# Fitting a minibinder to an MPN domain-containing protein

The surface this binder covered, on an MPN domain-containing protein from Candidatus Verstraetearchaeota, had two main parts: an exposed strand edge and a neighbouring patch of aliphatic and aromatic side chains. The 78-residue minibinder paired its third strand with the edge and laid its helix across the patch. Nothing here was measured, since every structure was computed and every binding outcome was inferred from those models.

Target sequence: MFKQVQISRDALEAFLEMCREMYPNENIMLIRGKIKGDKAVVSEFLIPPFSTYGKGFSGFSTHMIPFDLSIIGVAHSHPSGNASPSTEDLNYFYGRLMIIAGWPYAERDIRAYNSKGERLDITIL

Starting binder: DDEPEIPPNYEVLERVKEIFTTESGKEITVFITAVRDENGKLWLKIELRKDPDAPPDFPQGMEIIKIMFELQDKFLDQ

Structure prediction before any mutation:
């Protein structure tokens, strides 16, 4: 069971910027990374295929993505500012890691949780 | 381009169709196809019929993600 999360600074900045661009709507992203010993090492956040970021195109979209063991969880944003998981967030826990960012989406506004809802320590690389 | 095709040498493992209803009452149809490439790597092809006035919101997005992880568990957990 891993106990801490390491996130590259570039990945974190990209995630938080997308959260800001989506505000006041919730942002949902996939987490790519590796579980190594007691650490989860997050390398990037991926835009999910159902994203509306490309508004104004046709009503049909198609995406093909690799979905191997490097996809370890889901990250999303809380426009309300509370980065604690709701009961619904815990019921929709997928993968091995959940990351939540609360408005105003600064580095201090991010929290990570395991599948039991336990908060994990975050280190920014 | 937003129209990737499944190469003919990939193996189709499973195709899932789901229909979701938004809070505004609009239907969203999604097809998720699990395929394995020639190197044994798992890919998911997601086809989403968007209503330009009613894109998926957070609950529908999480349901789509649920299916994606279920397919991962089914085809990578050996």
């Amino acid at each position: 069971m891993f106990k801490q999360v390491q996130i590259s600074r570039d990945a974190l900045e990209a995630f938080l910027e997308m959260c800001r661009e989506m505000y006041p709507n919730e942002n949902i992203m996939l987490i790519r990374g590796k579980i190594k010993g007691d650490k989860a090492v997050v390398s990037e956040f991926l835009i999910p295929p159902f994203s509306t970021y490309g508004k104004g195109f046709s009503g049909f979209s198609t995406h093909m993505i690799p979905f191997d063991l490097s996809i370890i969880g889901v990250a999303h944003s809380h426009p309300s500012g509370n980065a604690s998981p709701s009961t619904e967030d815990l019921n929709y826990f997928y993968g091995r890691l959940m990351i939540i960012a609360g408005w105003p989406y600064a580095e201090r506004d991010i929290r990570a949780y395991n599948s039991k809802g336990e908060r994990l320590d975050i280190t920014i690389l | 381009d937003d129209e990737p095709e499944i190469p003919p040498n990939y193996e189709v493992l499973e195709r899932v169709k789901e229909i979701f209803t938004t809070e505004s009452g609009k239907e969203i149809t999604v097809f998720i196809t699990a395929v394995r490439d020639e190197n044994g790597k798992l890919w998911l092809k997601i086809e989403l019929r968007k209503d330009p006035d009613a894109p998926p919101d957070f609950p529908q997005g999480m349901e789509i993600i649920k299916i994606m992880f279920e397919l991962q568990d089914k085809f990578l957990d050996q």

Each candidate was built on the running best, initially the starting design.

## The strand and the helix's far end

If Lys41Arg + Leu76Met was made, the binder was predicted to bind about equally well, so the starting design stayed. Lys41, on the binder's strand, had only grazed the target. Arginine formed a salt bridge with target Asp68 but also approached target Arg32, whose like charge may have offset that gain. Just past the helix, Met76 kept leucine's contact with target Leu69 and lost the one with Asp68.

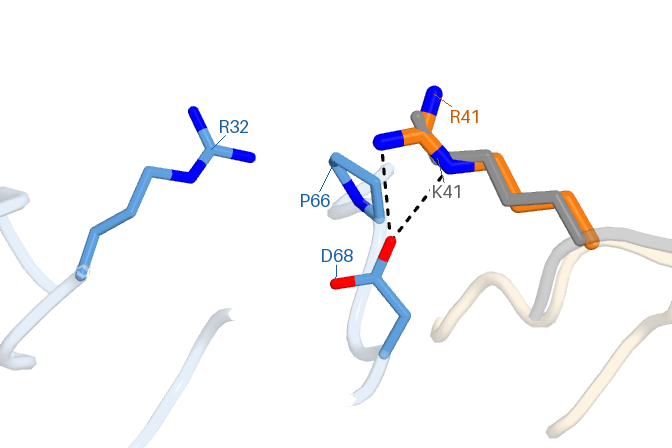
Lys41Arg beside target Arg32, Pro66 and Asp68, with the old side chain in gray, the new one in orange and target residues in blue. Only one of the repeated predictions is pictured each time, with dashes for its possible hydrogen bonds; the description keeps to bonds found in a majority of the models.

The Lys66Phe variant probably bound less strongly, going by the prediction, and was dropped. The helix lysine had rested against target Tyr94. An aromatic partner for a tyrosine sounds reasonable, but the variant could not be placed reliably, leaving no contacts to explain the loss.

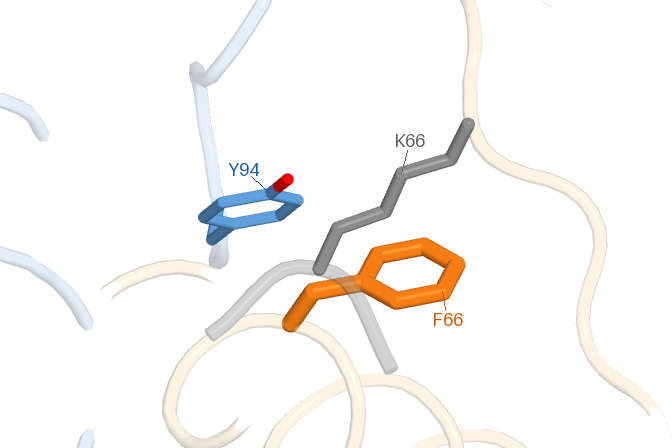
Lys66Phe beside target Tyr94.

What Lys45Gln + Leu76Met did to predicted binding was improve it, making this the running best. Gln45 lay against target Thr62 and Met64 as lysine had, without the charge. The flexible Met76 now touched target Phe67 and Leu69, trading an aspartate neighbour for a hydrophobic one, and binder Glu47 gained a hydrogen bond to target Thr62. Leu76Met had brought no gain alongside Lys41Arg, which hinted at a role for glutamine, but neither edit was tested alone.

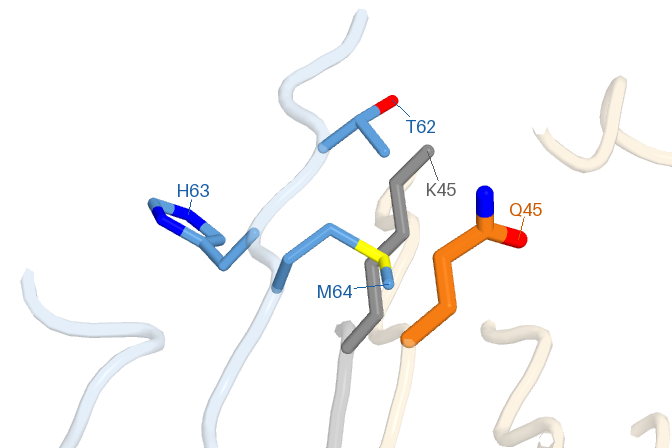
Lys45Gln with target Thr62, His63 and Met64.

So here was the deal with Leu42Ile + Met76Val: it was predicted to bind worse, and was discarded. Ile42 kept the backbone hydrogen bond to target Phe67, and Val76 still touched Phe67 and Leu69. Contacts shifted elsewhere, with binder Tyr10 leaving target Met64 and binder Glu63 leaving target Tyr92. The two beta-branched residues may have altered the seating, though their own contacts did not explain the result.

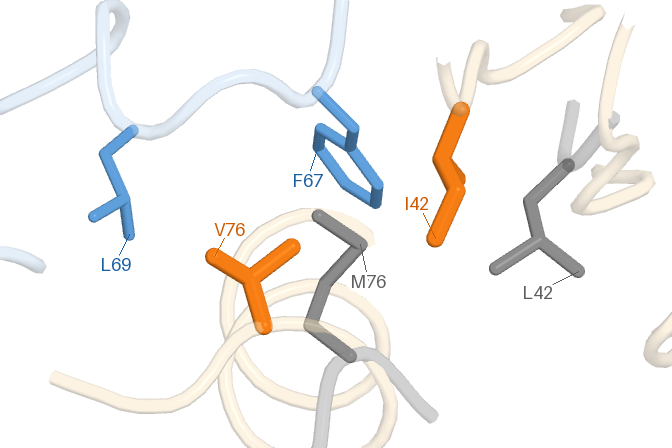
Leu42Ile + Met76Val near target Phe67 and Leu69.

With Pro52Asp + Phe69Trp, predicted binding was preserved, and the running best stood. Trp69 met the same target residues as phenylalanine, Leu30, Ile71 and Tyr94, so the larger ring found no new partners. In the binder's loop, Asp52 largely let go of target Phe57 and Ser58, while its neighbour Asp53 picked up target Gly56 and Phe57, perhaps compensating.

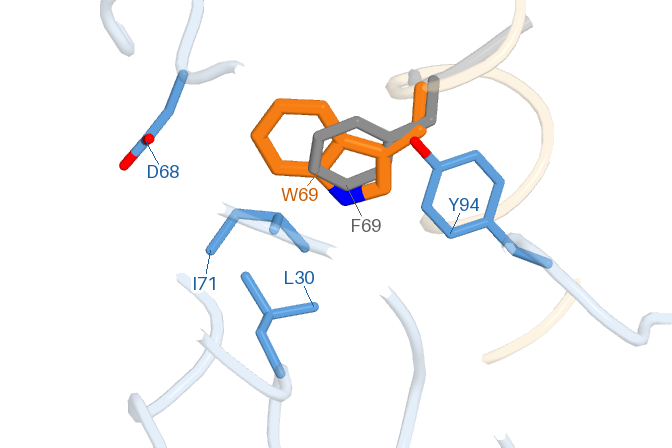
Phe69Trp among target Leu30, Asp68, Ile71 and Tyr94.

If Leu44Arg + Asp73Lys was made, the binder was expected to bind far worse, and neither edit was kept. Leu44 had paired its backbone with target Ile65 and leaned on target Phe67, whereas Asp73 had only brushed target Tyr94. No dependable pose emerged. A charge forced into a hydrophobic strand contact was the likelier culprit, although the charge reversal on the helix could have contributed.

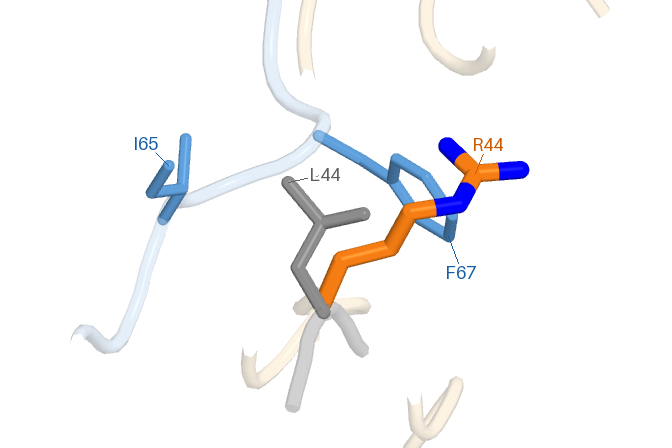
Leu44Arg next to target Ile65 and Phe67.

## The strand, the loop and the helix face

The Lys50Met + Ile64Tyr variant probably bound far less strongly, according to the model, and was set aside. Binder Lys50 had made a backbone hydrogen bond with target Gly59, and binder Ile64 had sat against target Phe50. Tyrosine may have been too bulky there, but the variant's placement was too uncertain to blame either edit.

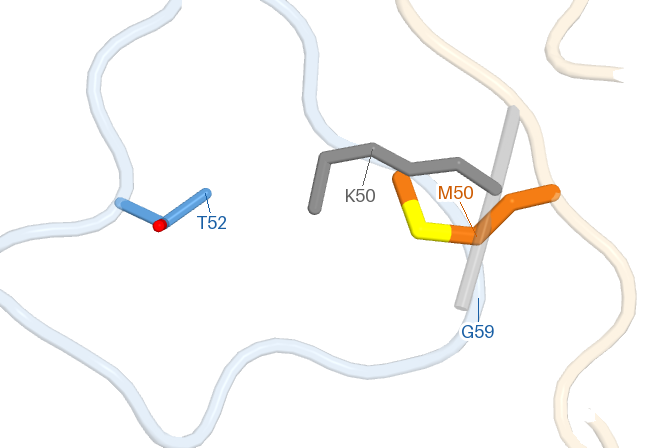
Lys50Met with target Thr52 and Gly59, the variant laid onto the earlier design's pose.

What Ile46Val + Lys50Ala did to computed binding was improve it, and both edits were carried forward. Val46 retained the backbone bond to target His63 and the packing against target Ile65 with one carbon fewer. Ala50 kept its bond to target Gly59 and added contact with target Phe57. A methyl group plausibly suited that ring better than a long charged chain, though the gain belonged to the pair.

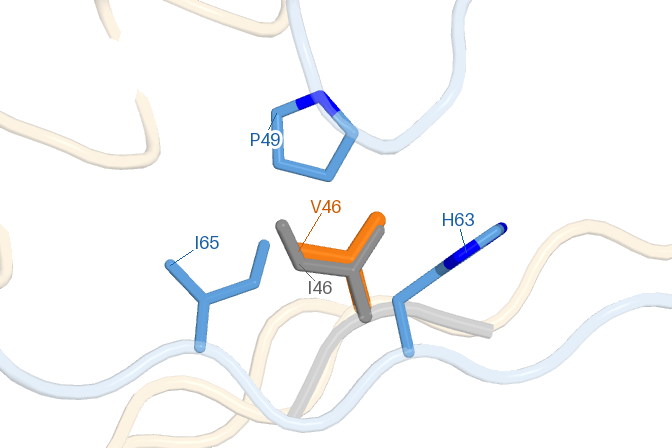
Ile46Val with target Pro49, His63 and Ile65.

The deal with Glu47Ser + Glu63Asn was that it bound far worse in the prediction, so it went no further. Ser47 still hydrogen-bonded to target Thr62 but no longer packed against it, and Asn63 lost glutamate's hydrogen bond to target Tyr92. The binder shifted, breaking the backbone bond between its Ala50 and target Gly59. The reach of one or both glutamates may have helped hold the pose.

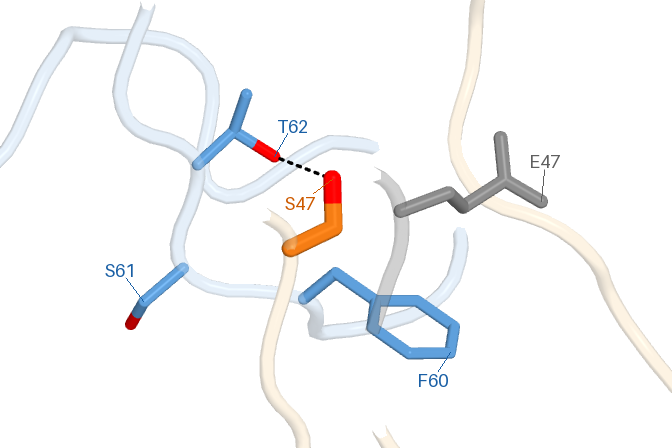
Glu47Ser alongside target Phe60, Ser61 and Thr62.

With Val46Gly + Arg49Ile, predicted binding was diminished, and the candidate was dropped. Gly46 kept the backbone bond to target His63 and added one to Thr62, but had no side chain to lay against target Ile65. Ile49 touched target Phe60 as arginine had. Lost packing and glycine's poor strand propensity offered a plausible explanation.

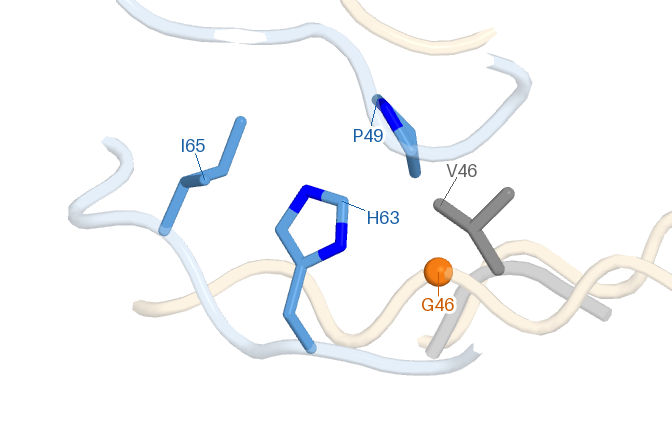
Val46Gly with target Pro49, His63 and Ile65.

If Val46Leu + Ile65Tyr was made, the binder was predicted to bind far worse, leaving the running best unchanged. Binder Ile65 had nestled among target Leu30, Pro48, Phe50 and Val74. Tyrosine instead lay against target Gly95 and Arg96 in a shifted pose, while Leu46 kept its old partners and also reached target Tyr94. The hydrophobic pocket seemed unable to take a large, polar-tipped ring, though leucine might have shared the blame.

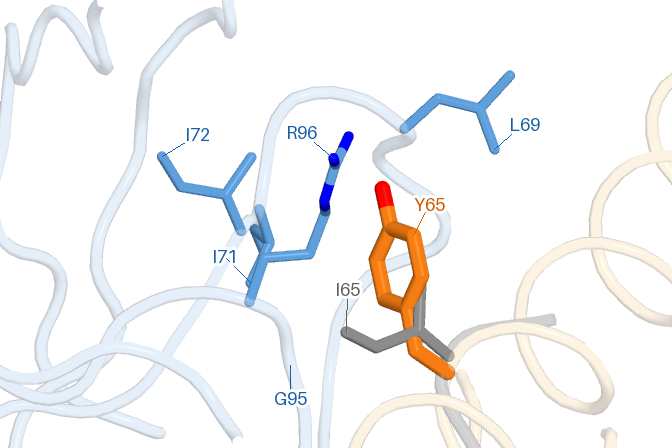
Ile65Tyr with target Leu69, Ile71, Ile72, Gly95 and Arg96, the old binder laid onto the new pose.

The Gly61Leu variant probably bound more strongly, as modelled, and became the running best. Glycine had scarcely reached target Ile28 and Phe50, whereas leucine packed against Phe50. Binder Val46 also gained contact with that ring, and binder Ile65 traded target Val74 for Ile28. This lone edit could take the credit, likely because it filled a hydrophobic gap and suited a helix better than glycine.

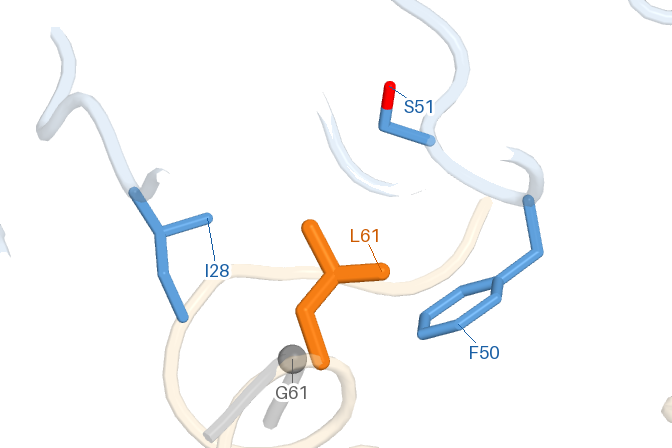
Gly61Leu beside target Ile28, Phe50 and Ser51.

## The flanks of the interface

What Trp43Phe did to predicted binding was essentially nothing, so tryptophan stayed. Both rings covered target Met64, Ile65 and Pro66 from the binder's strand, suggesting that the smaller one supplied enough hydrophobic surface.

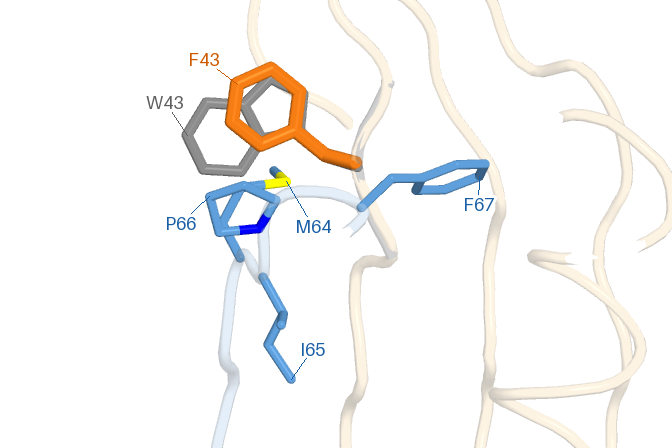
Trp43Phe against target Met64, Ile65, Pro66 and Phe67.

Here was the deal with Pro52Glu + Gln72Ser: it was computed to bind far worse, and was rejected. Gln72 had packed against target Phe67 and hydrogen-bonded to the backbone of target Asp68, and the shorter serine barely reached Phe67. Glu52 kept proline's contact with target Ser58 but lost Gly59. Binder Glu63 and Lys66 also came away from target Tyr92. A lost helix anchor, a looser loop, or both could have been responsible.

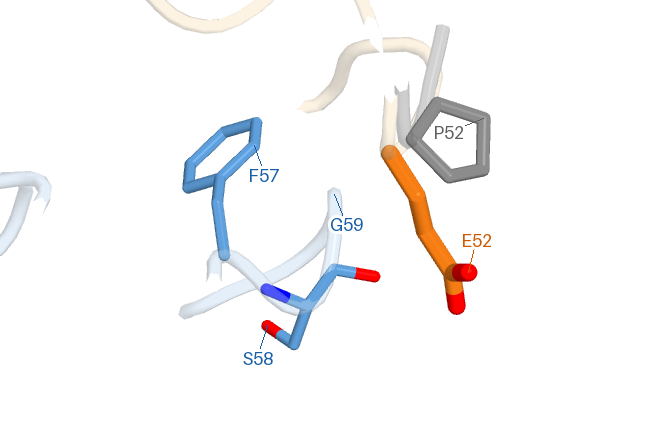
Pro52Glu near target Phe57, Ser58 and Gly59.

With Tyr10Phe + Lys66Gly, modelled binding was preserved, and neither edit was adopted. Phe10 touched target Met64 just as tyrosine had. Gly66 gave up lysine's hydrogen bond to the backbone of target Asn91 and nearly all its packing against Tyr92 and Tyr94. Those contacts were apparently dispensable here, so the earlier trouble with Lys66Phe may have come from adding the ring rather than removing lysine.

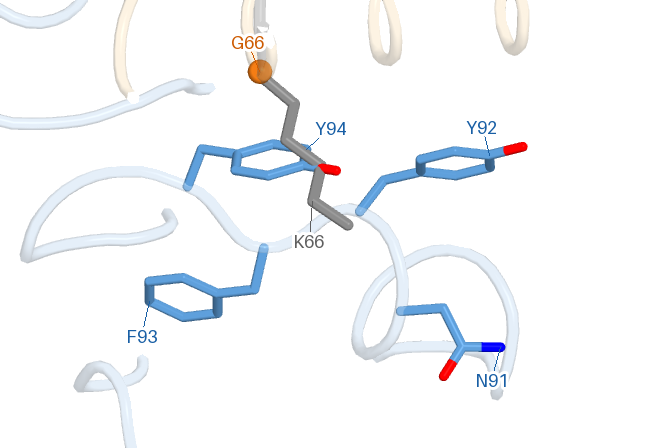
Lys66Gly with target Asn91, Tyr92, Phe93 and Tyr94.

If Phe58Pro + Pro59Lys was made, the binder was predicted to bind better, and this became the running best. Phe58 had touched target Glu26, Ile28 and His76. Proline kept only Glu26, while binder Met62 picked up His76. Lys59 retained contact with target Glu88 and added Tyr92. Proline often suits the start of a helix, and lysine might have complemented the nearby glutamate, although no salt bridge appeared and the two effects could not be separated.

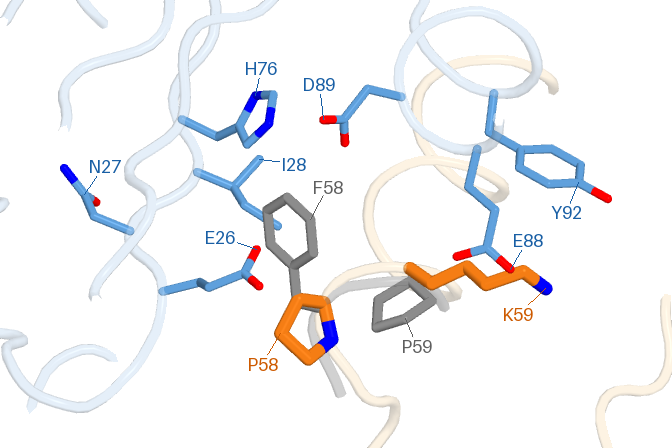
Phe58Pro + Pro59Lys among target Glu26, Ile28, His76, Glu88 and Tyr92.

The Trp43Tyr + Phe75Tyr variant probably bound less strongly, by the prediction, and was not kept. Tyr43 still covered target Met64, Ile65 and Pro66, but Tyr75 lost phenylalanine's contact with target Phe67 and found no steady replacement. Binder Met62 also left target His76 and Phe93. Since position 43 had tolerated a smaller ring, an added hydroxyl at either hydrophobic site was a reasonable suspect.

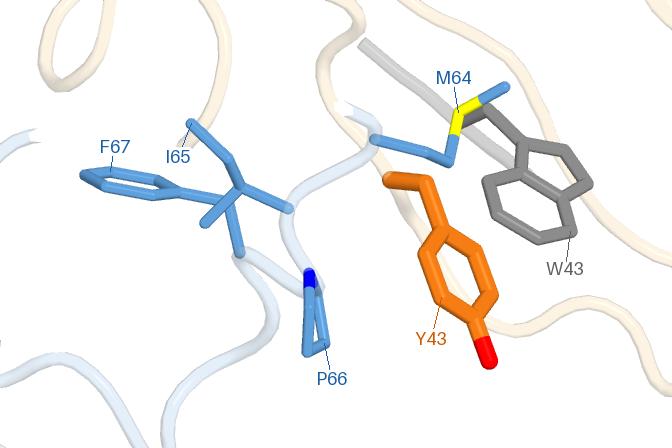
Trp43Tyr against target Met64, Ile65, Pro66 and Phe67.

## The whole interface

The best design overall carried Lys45Gln + Ile46Val + Lys50Ala + Phe58Pro + Pro59Lys + Gly61Leu + Leu76Met. It was predicted to bind far better than the start, with a confidently modelled interface.

Final binder: DDEPEIPPNYEVLERVKEIFTTESGKEITVFITAVRDENGKLWLQVELRADPDAPPDPKQLMEIIKIMFELQDKFMDQ

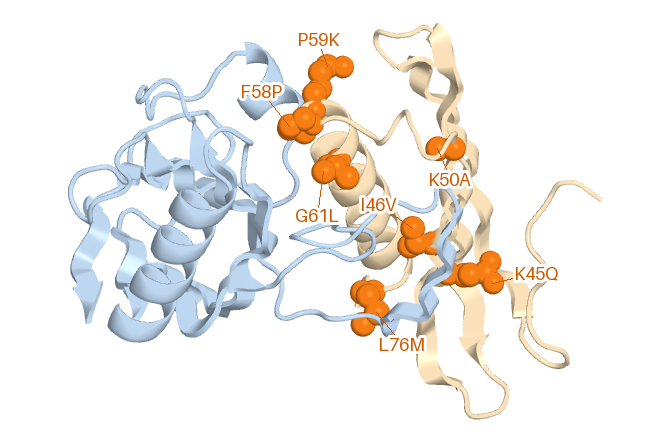
The whole final complex, with the target in pale blue, the binder in pale orange and side chains that differ from the start as orange spheres.

The predictions favored an intact backbone ladder, joining binder positions 42, 44, 46, 48 and 50 to target Phe67, Ile65, His63, Ser61 and Gly59. Along the binder's side they favored tryptophan or phenylalanine at 43, leucine at 44, glutamine at 45, valine at 46 and alanine at 50.

On the helix, they favored aliphatic side chains at 61, 62 and 65 and an aromatic one at 69, covering the patch around target Ile28, Leu30 and Phe50. Leucine at 61 was the only gain traced to a single edit. The preferred helix began with Pro58 and Lys59, and ended with Gln72, Phe75 and the adjoining Met76 gathered around target Phe67.

The predictions disfavored phenylalanine at binder position 66. On evidence from paired edits only, they also argued against arginine at 44, glycine at 46, tyrosine at 64, 65 or 75, beta-branching at 42 and 76, and shortening the polar side chains at 47, 63 and 72.